# Fitting a minibinder to a charged helical surface

How can a small protein grip a surface where isoleucines and a leucine lie among many arginines and lysines? Nonpolar side chains favor burial, while charged ones need compensation for any water they lose. This is the problem posed by a largely helical site on the target, translation machinery-associated protein 16 homolog from Endopterygota.

Target sequence: MPNLKKNMEKLKHPNSRKTMSLSKKMKRCEKRDQSKIGTHIKQNLIGEKIMWFKERLPEECTVLNKEQTLQLIETYLSRFDEELEQIALKNSVGQRKNRQHASREDIINITKKREHEEFETCGLEMPDLMDQHQMQVLKSWNGELRFLQHFKLKRIARKHLI

Starting binder, 90 residues: NREEAERRLVNVLRYFLELFRRRADGDDAKIKEKILERFIKMAKDGEITEEDYKDLMIFLYENLDELEDYNDEDEEKFEELYELYEELFQ

Predicted structure:
């Protein structure tokens, strides 16, 4: 985690609530990821994310440039917007069995907030769409989680693309 | 049996609800509490589906890192949630 330590040093405000929260968040993610249960959940989440990017690559590209990468990430971060619109439509007709929709809506909004915060700070973990080798790995991947080890995922932040 | 597994699920969810109430610090702490309260009600009513349970596990996995003083007991409770998934839906 050298990028995490570098980001903490750049913040240089140990009393900053945001700086301390990010540090704690990263340490807990590492511990939880190492557990047997955390590994299973992480592999499924990573696999879904990688497949999302694979399915939305431009035809006949070898790599993406910074602008193309930024645009695709912004599309990824807003991927739940259509579902949120459907939930809002169903709520306008006053359905009494909305408990599942209410939880799903709140879960989506918390997820969007977290992913946006990651992209603005430590970076969103994803395939490196600007690296030719990693793009070849992505294009040849058949979706099987046992082959995830062939990816060298990177944390890509907005500041790296502008 | 299924009724015992559902009672254990409610107890695990109450453990995490109390954890969020005491330790969560953030703008969305109350929303996370409401999410857990709804899952507790669904579990008590026997209405939790496999898809609801997957949403719950992912929600907790992604949000436990905001808890101050996360410890081995907290991790054991999270692992119990996964064991209950297998009992309820295998």
């Amino acid at each position: 985690m050298p990028n995490l330590k570098k980001n903490m040093e750049k913040l240089k405000h140990p009393n900053s609530r945001k700086t301390m929260s990010l540090s704690k968040k990263m340490k807990r993610c590492e511990k939880r990821d190492q557990s047997k249960i955390g590994t299973h959940i992480k592999q499924n989440l990573i696999g879904e994310k990688i497949m999302w990017f694979k399915e939305r690559l431009p035809e006949e590209c070898t790599v993406l440039n910074k602008e193309q990468t930024l645009q695709l990430i912004e599309t990824y971060l807003s991927r739940f917007d259509e579902e949120l619109e459907q939930i809002a439509l169903k709520n306008s007709v006053g359905q009494r069995k909305n408990r599942q929709h209410a939880s799903r809506e709140d879960i989506i909004n918390i997820t969007k907030k977290r992913e946006h915060e990651e992209f603005e700070t430590c970076g969103l973990e994803m395939p490196d769409l600007m690296d030719q080798h990693q793009m070849q790995v992505l294009k040849s991947w058949n979706g099987e989680l046992r082959f995830l080890q062939h990816f060298k995922l990177k944390r890509i932040a907005r500041k790296h693309l502008i | 049996n299924r009724e015992e597994a559902e009672r254990r699920l409610v107890n695990v969810l109450r453990y995490f609800l109390e954890l969020f109430r005491r330790r969560a610090d953030g703008d969305d702490a109350k929303i996370k509490e409401k999410i857990l309260e709804r899952f507790i009600k669904m579990a008590k009513d026997g209405e939790i589906t496999e898809e609801d349970y997957k949403d719950l596990m992912i929600f907790l996995y992604e949000n436990l890192d905001e808890l101050e003083d996360y410890n081995d007991e907290d991790e054991e409770k999270f692992e119990e949630l996964y064991e209950l998934y297998e009992e309820l839906f295998q």

All structures and outcomes here are computed predictions, untested by experiment. Each step makes one or more substitutions in the parent, the best design so far, which stays in place unless a variant improves on it.

## Step 1: I31T

I31, in binder helix 2, rests against target D106 and I110. Is the binder improved by I31T?

Result: It appears not; predicted binding is about the same. Threonine keeps both contacts, suggesting that a smaller branched side chain suffices.

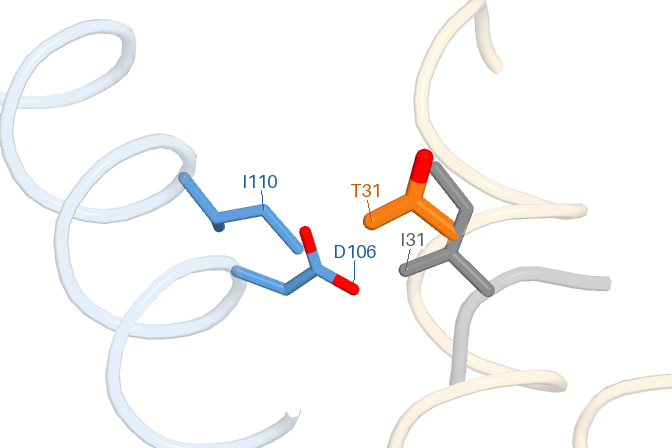
I31T beside target D106 and I110, with the old side chain gray, the new one orange and target residues blue. In every panel, a dashed line is a polar contact in that particular model; the text goes by what most predictions agree on, which may be fewer bonds.

## Step 2: D25N + I35E + F59L

Binder I35 in helix 2 meets target D106 and I107, and F59 in helix 3 also meets I107. Loop residue D25 has no steady partner. Would D25N + I35E + F59L leave binding unaffected?

Result: No, predicted binding drops sharply. No reliable bound arrangement emerges. Burying glutamate beside acidic D106 is a plausible cause, but the three effects cannot be separated.

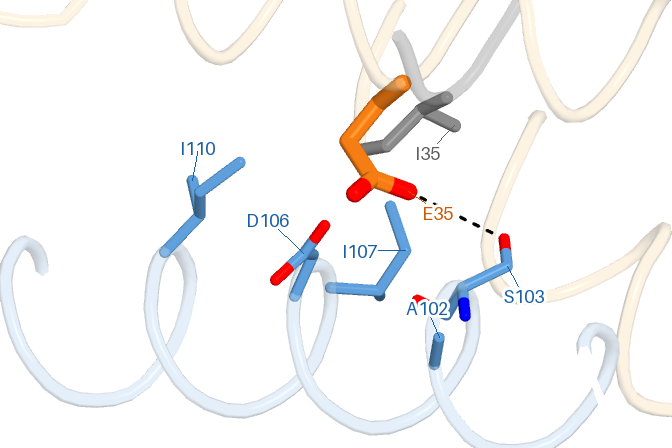
I35E among target S103, D106, I107 and I110.

## Step 3: D25T + E68W

In the binder's loops, D25 lacks a steady partner and E68 grazes target K24 and R28. What does D25T + E68W do to binding?

Result: Nothing notable; predicted binding holds steady. Neither new residue makes a lasting contact, so both probably lie outside the working interface.

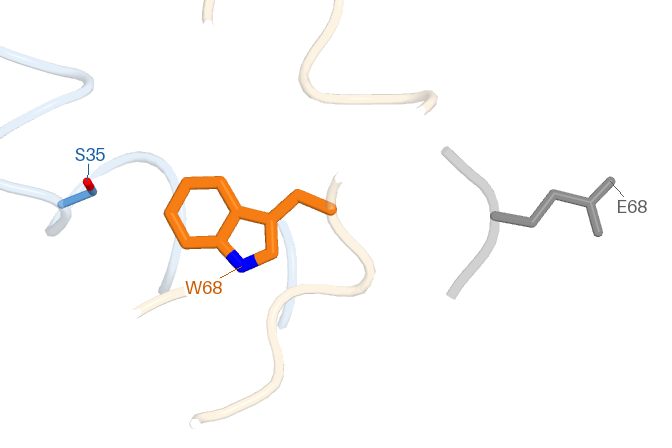
E68W with target S35, the old binder overlaid on the new pose.

## Step 4: D55V

D55, in binder helix 3, forms a salt bridge with target R104. If D55V were the only difference from the parent, would binding remain the same?

Result: No, it is predicted to decrease. Valine loses the bridge and only brushes target I107, while binder F39 and F59 lose contact with target S103 and I107, respectively. The charge pair may hold neighboring packing in place.

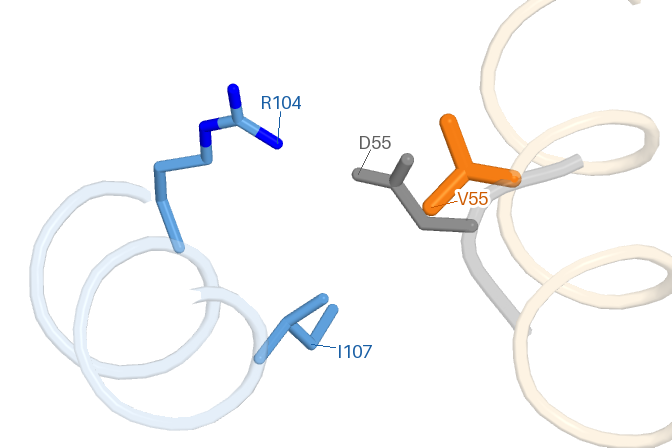
D55V near target R104 and I107.

## Step 5: F59V + E62N

In binder helix 3, F59 touches target I107, and E62 pairs with target R114. How does binding shift, if at all, with F59V + E62N?

Result: Predicted binding hardly shifts. Both new residues still touch those partners, but the salt bridge disappears, suggesting it is dispensable. Binder D55 gains contact with I107, while F39 leaves target S103.

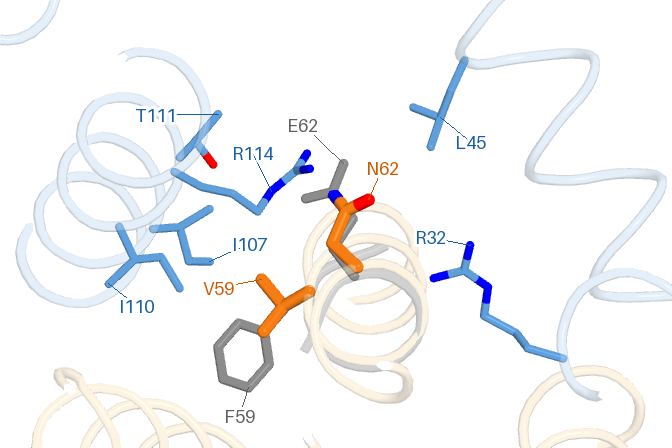
F59V + E62N with target I107, I110 and R114.

## Step 6: N63D + L67I

Binder N63 in helix 3 skims target I110, and loop residue L67 makes a backbone hydrogen bond with target R28. Is the binder improved by N63D + L67I?

Result: It appears not; predicted binding is essentially unchanged. D63 gains a salt bridge to target R114, but the R28 bond and binder D27's bridge to target K113 vanish. Gains and losses may cancel.

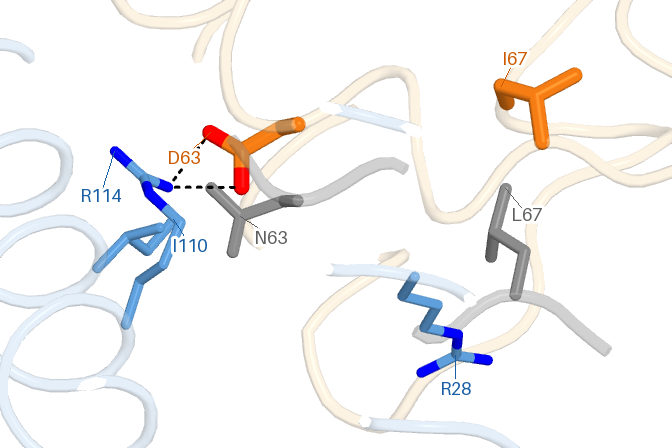
N63D + L67I with target R28, I110 and R114.

## Step 7: E62R

E62, in binder helix 3, lies against target R114 and pairs with its charge. Is it true that E62R would leave binding unaffected?

Result: No, predicted binding rises, and this variant becomes the parent. Arginine replaces the salt bridge with a backbone hydrogen bond to R114. That geometry may suit the site better, though the contacts do not fully explain why reversing the charge helps.

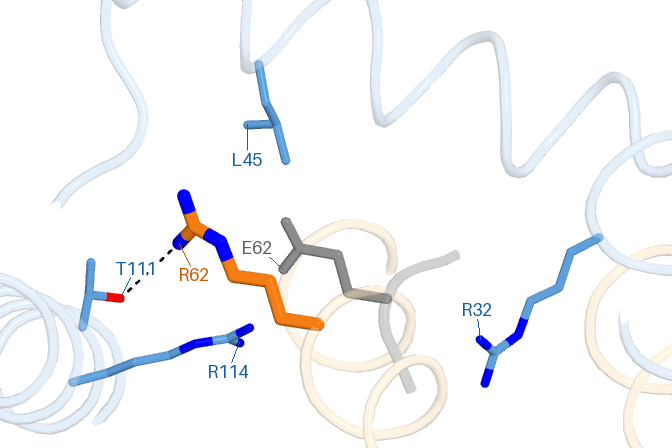
E62R among target R32, L45, T111 and R114.

## Step 8: R38Y + E51F

R38, in binder helix 2, touches target A102 and S103, hydrogen-bonds to the A102 backbone and forms a salt bridge with D106. Binder E51 in helix 3 has no steady partner. What does R38Y + E51F do to binding?

Result: It strengthens predicted binding, and both substitutions are kept. Y38 lies against target R99, A102 and S103, and F51 against R104. Binder K34 takes over the D106 bridge. Aromatic rings can pack well along arginine side chains, a plausible benefit, although neither substitution can be credited alone.

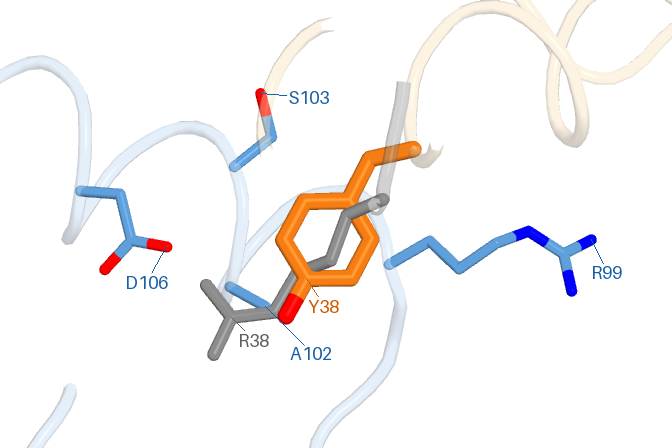
R38Y beside target R99, A102, S103 and D106.

## Step 9: D27E + K41E

Binder loop residue D27 grazes target K113, and K41 in helix 2 contacts target R99. If D27E + K41E were the only difference, would binding remain the same?

Result: Yes, it is predicted to stay about level. E27 bridges to K113, and E41 adds a backbone hydrogen bond with R99. Binder E75 loses its bond to target S35, possibly offsetting these gains.

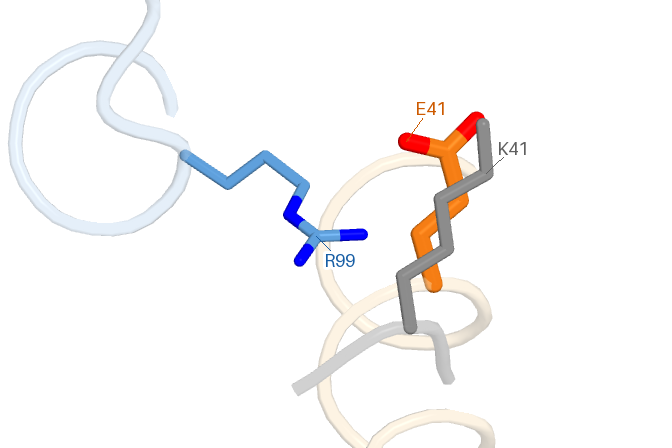
K41E beside target R99.

## Step 10: D52I + Y61F + L64I

In binder helix 3, D52 hydrogen-bonds to target Q100, and L64 touches target R32. Y61 bonds to target R32 and D33 while nestling against G38, I41, K42 and L45. How does binding shift, if at all, with D52I + Y61F + L64I?

Result: Predicted binding shifts downward. I52 still touches Q100 and F61 retains some packing, but all three hydrogen bonds disappear, and I64 scarcely reaches R32. The lost polar contacts are a likely cause.

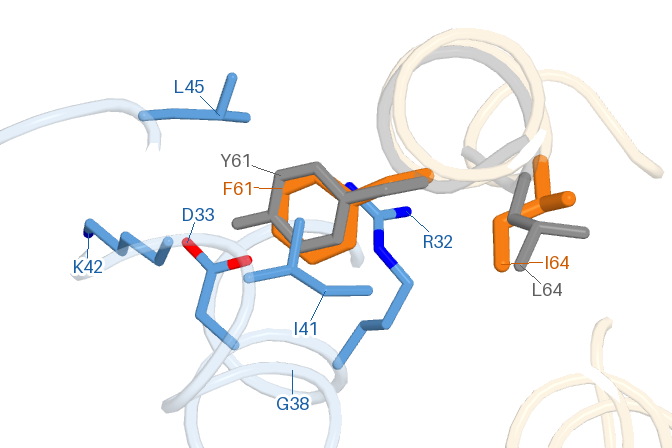
Y61F + L64I with target R32, D33, I41 and L45.

## Step 11: L64Q + E75D + E79S

Binder L64 meets target R32. In helix 4, E75 hydrogen-bonds to target S35, and E79 leans on target I37. Is the binder improved by L64Q + E75D + E79S?

Result: It appears not; predicted binding worsens. Q64 keeps its contact, but D75 and S79 only skim their partners, and binder F78 leaves target I41. The shorter side chains may lack the necessary reach.

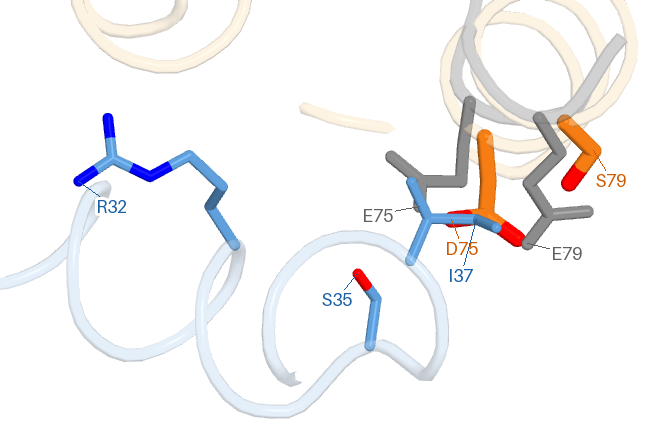
E75D + E79S near target R32, S35 and I37.

## Step 12: L64D + D65W + E79L

Binder L64 and E79 touch target R32 and I37, respectively. D65 in helix 3 has a backbone hydrogen bond with target R28 and a salt bridge with R114. Would L64D + D65W + E79L leave binding unaffected?

Result: No, predicted binding drops. D64 bridges to target R28 and R32, W65 meets target L4 and K25, and L79 retains I37. However, both D65 interactions and binder E75's hydrogen bond are lost. Binder R62 now sits close to positive R114, so repulsion may contribute.

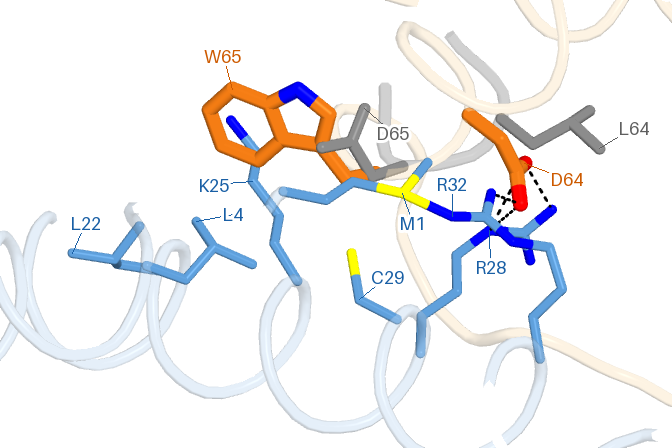
L64D + D65W among target L4, K25, R28 and R32.

## Step 13: K34R + K41E + D52N

In binder helix 2, K34 pairs with target D106, and K41 touches target R99. D52 in helix 3 hydrogen-bonds to target Q100. What does K34R + K41E + D52N do to binding?

Result: It strengthens predicted binding, and all three pass into the parent. R34 keeps the bridge, E41 still touches R99, and N52 only grazes Q100. Binder F39 regains target S103. Removing a positive charge beside R99 may help, but K41E brings no gain in step 9's combination, so the cause remains uncertain.

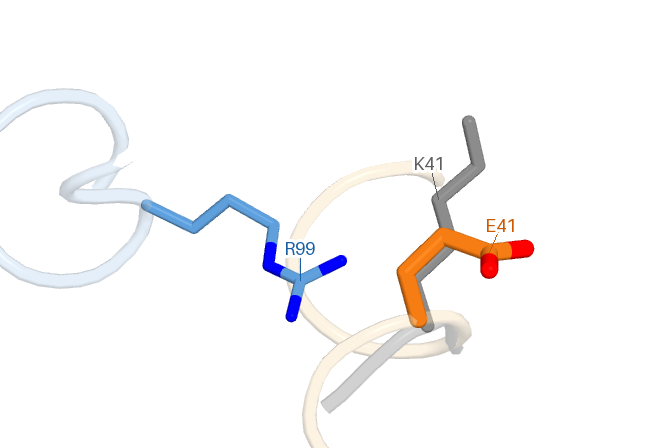
K41E next to target R99.

## Step 14: I31V + F39Y + E86S

In binder helix 2, I31 contacts target D106 and I110, and F39 contacts target S103 and I107. E86 in helix 4 has no steady partner. With I31V + F39Y + E86S, would binding remain the same?

Result: Yes, predicted binding is much the same. V31 and Y39 preserve the packing, probably because their shapes resemble the originals, and S86 stays unengaged.

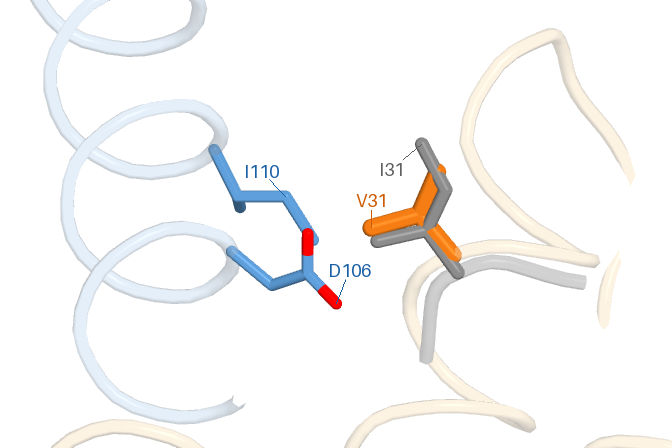
I31V beside target D106 and I110.

## Step 15: F59L + L64Y

In binder helix 3, F59 rests on target I107, while L64 now just brushes target R32. How does binding shift, if at all, with F59L + L64Y?

Result: Predicted binding shifts downward. Y64 touches target R32 and I37 and bonds to S35, but binder Y61 and E75 lose their bonds to target D33 and S35. L59 loses I107. Valine keeps that contact in step 5, so size at position 59 is an incomplete explanation; the new tyrosine may also displace useful neighbors.

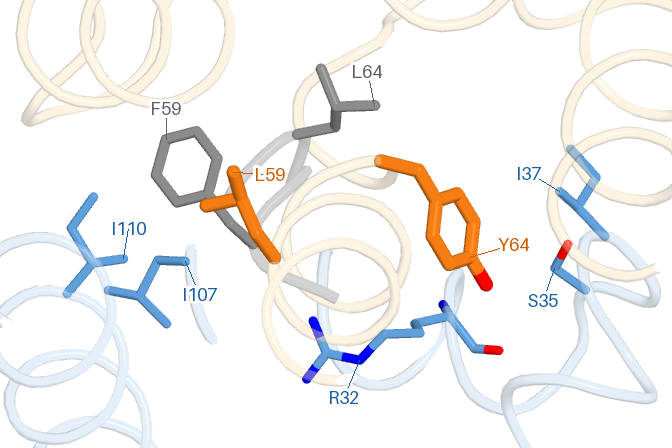
F59L + L64Y with target R32, S35, I37 and I107.

## Step 16: I31V

The parent's I31, in helix 2, sits against target D106 and I110. Is the binder improved by I31V alone?

Result: It appears not; predicted binding barely changes. Valine keeps both contacts, so isoleucine's extra carbon seems unnecessary.

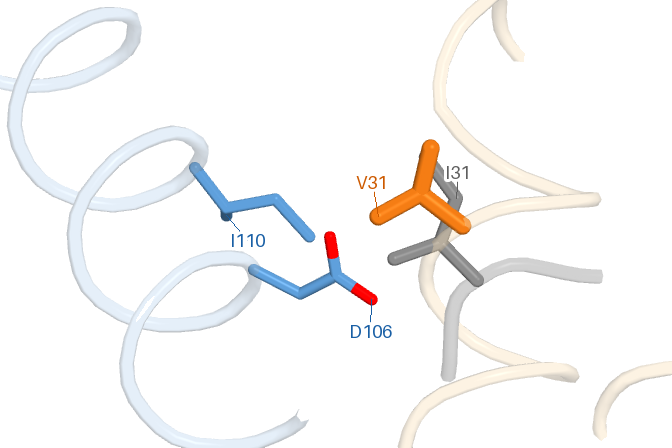
I31V with target D106 and I110.

## Step 17: D27E + E75Q

Binder loop residue D27 skims target K113, and E75 in helix 4 bonds to target S35. Is it true that D27E + E75Q would leave binding unaffected?

Result: Yes, predicted binding is essentially unaffected. E27 bridges to K113 but also approaches negative target E117. Q75 loses the S35 bond, which therefore seems nonessential.

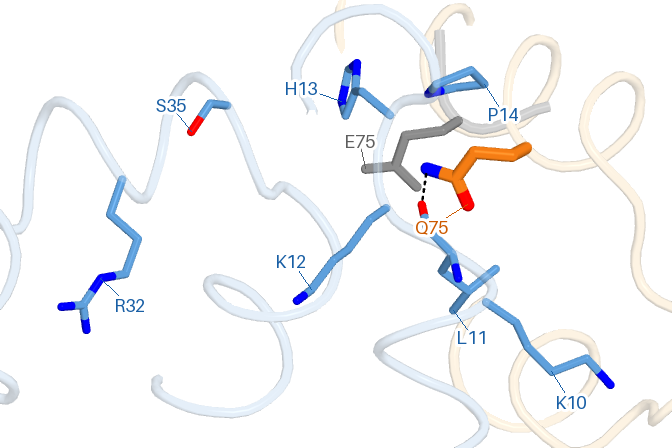
E75Q with nearby target residues, including R32 and S35.

## Step 18: D27E

In the parent's loop, D27 makes only glancing contact with target K113. What does D27E alone do to binding?

Result: Nothing notable; predicted binding holds steady. E27 finds no lasting partner, suggesting that its bridge in other variants is marginal.

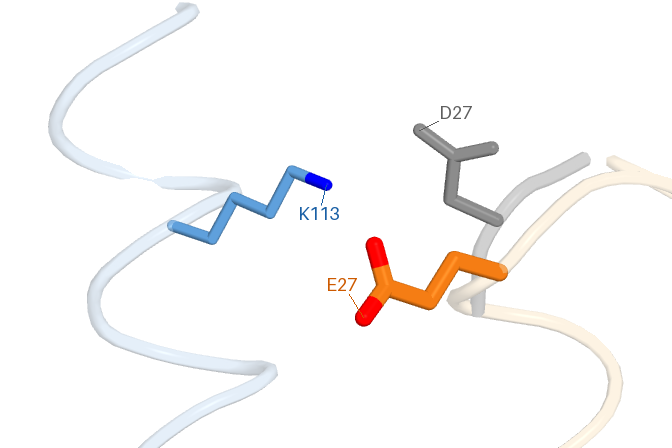
D27E near target K113.

## The resulting design

The best design comes from step 13 and carries K34R + R38Y + K41E + E51F + D52N + E62R. It is predicted to bind far better than the start, and its interface is modelled with confidence.

Final sequence: NREEAERRLVNVLRYFLELFRRRADGDDAKIKERILEYFIEMAKDGEITEFNYKDLMIFLYRNLDELEDYNDEDEEKFEELYELYEELFQ

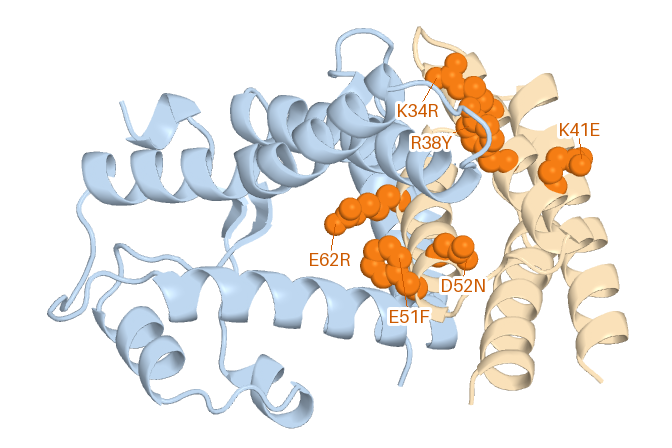
The final complex, with the target pale blue, the binder pale orange and side chains that differ from the start as orange spheres.

## What this target wants

The predictions favor nonpolar cover over target I107 and I110, supplied by binder I31, I35, F39 and F59. Position 31 tolerates smaller branched residues, and position 39 accepts tyrosine. Aromatics at binder positions 38 and 51, favored as a pair, lie along target R99 and R104. Around them, the preferred design pairs binder D55 with target R104, binder R34 with target D106, and binder D45 and E47 with target R99.

Elsewhere, the predictions favor binder tyrosine 61 for both packing and hydrogen bonding, arginine over glutamate at 62, and an acid at 65 near target R114. Long side chains at binder positions 75 and 79 accompany F78 and Y82, which cover target I37. Several of these preferences are inferred from combined substitutions.

The predictions argue against replacing the acid at binder position 55 with valine and, less certainly, against charge at 35 or bulky aromatics at 64 and 65. Extra salt bridges at the edges bring no dependable predicted gain, so judge each new contact alongside those it displaces.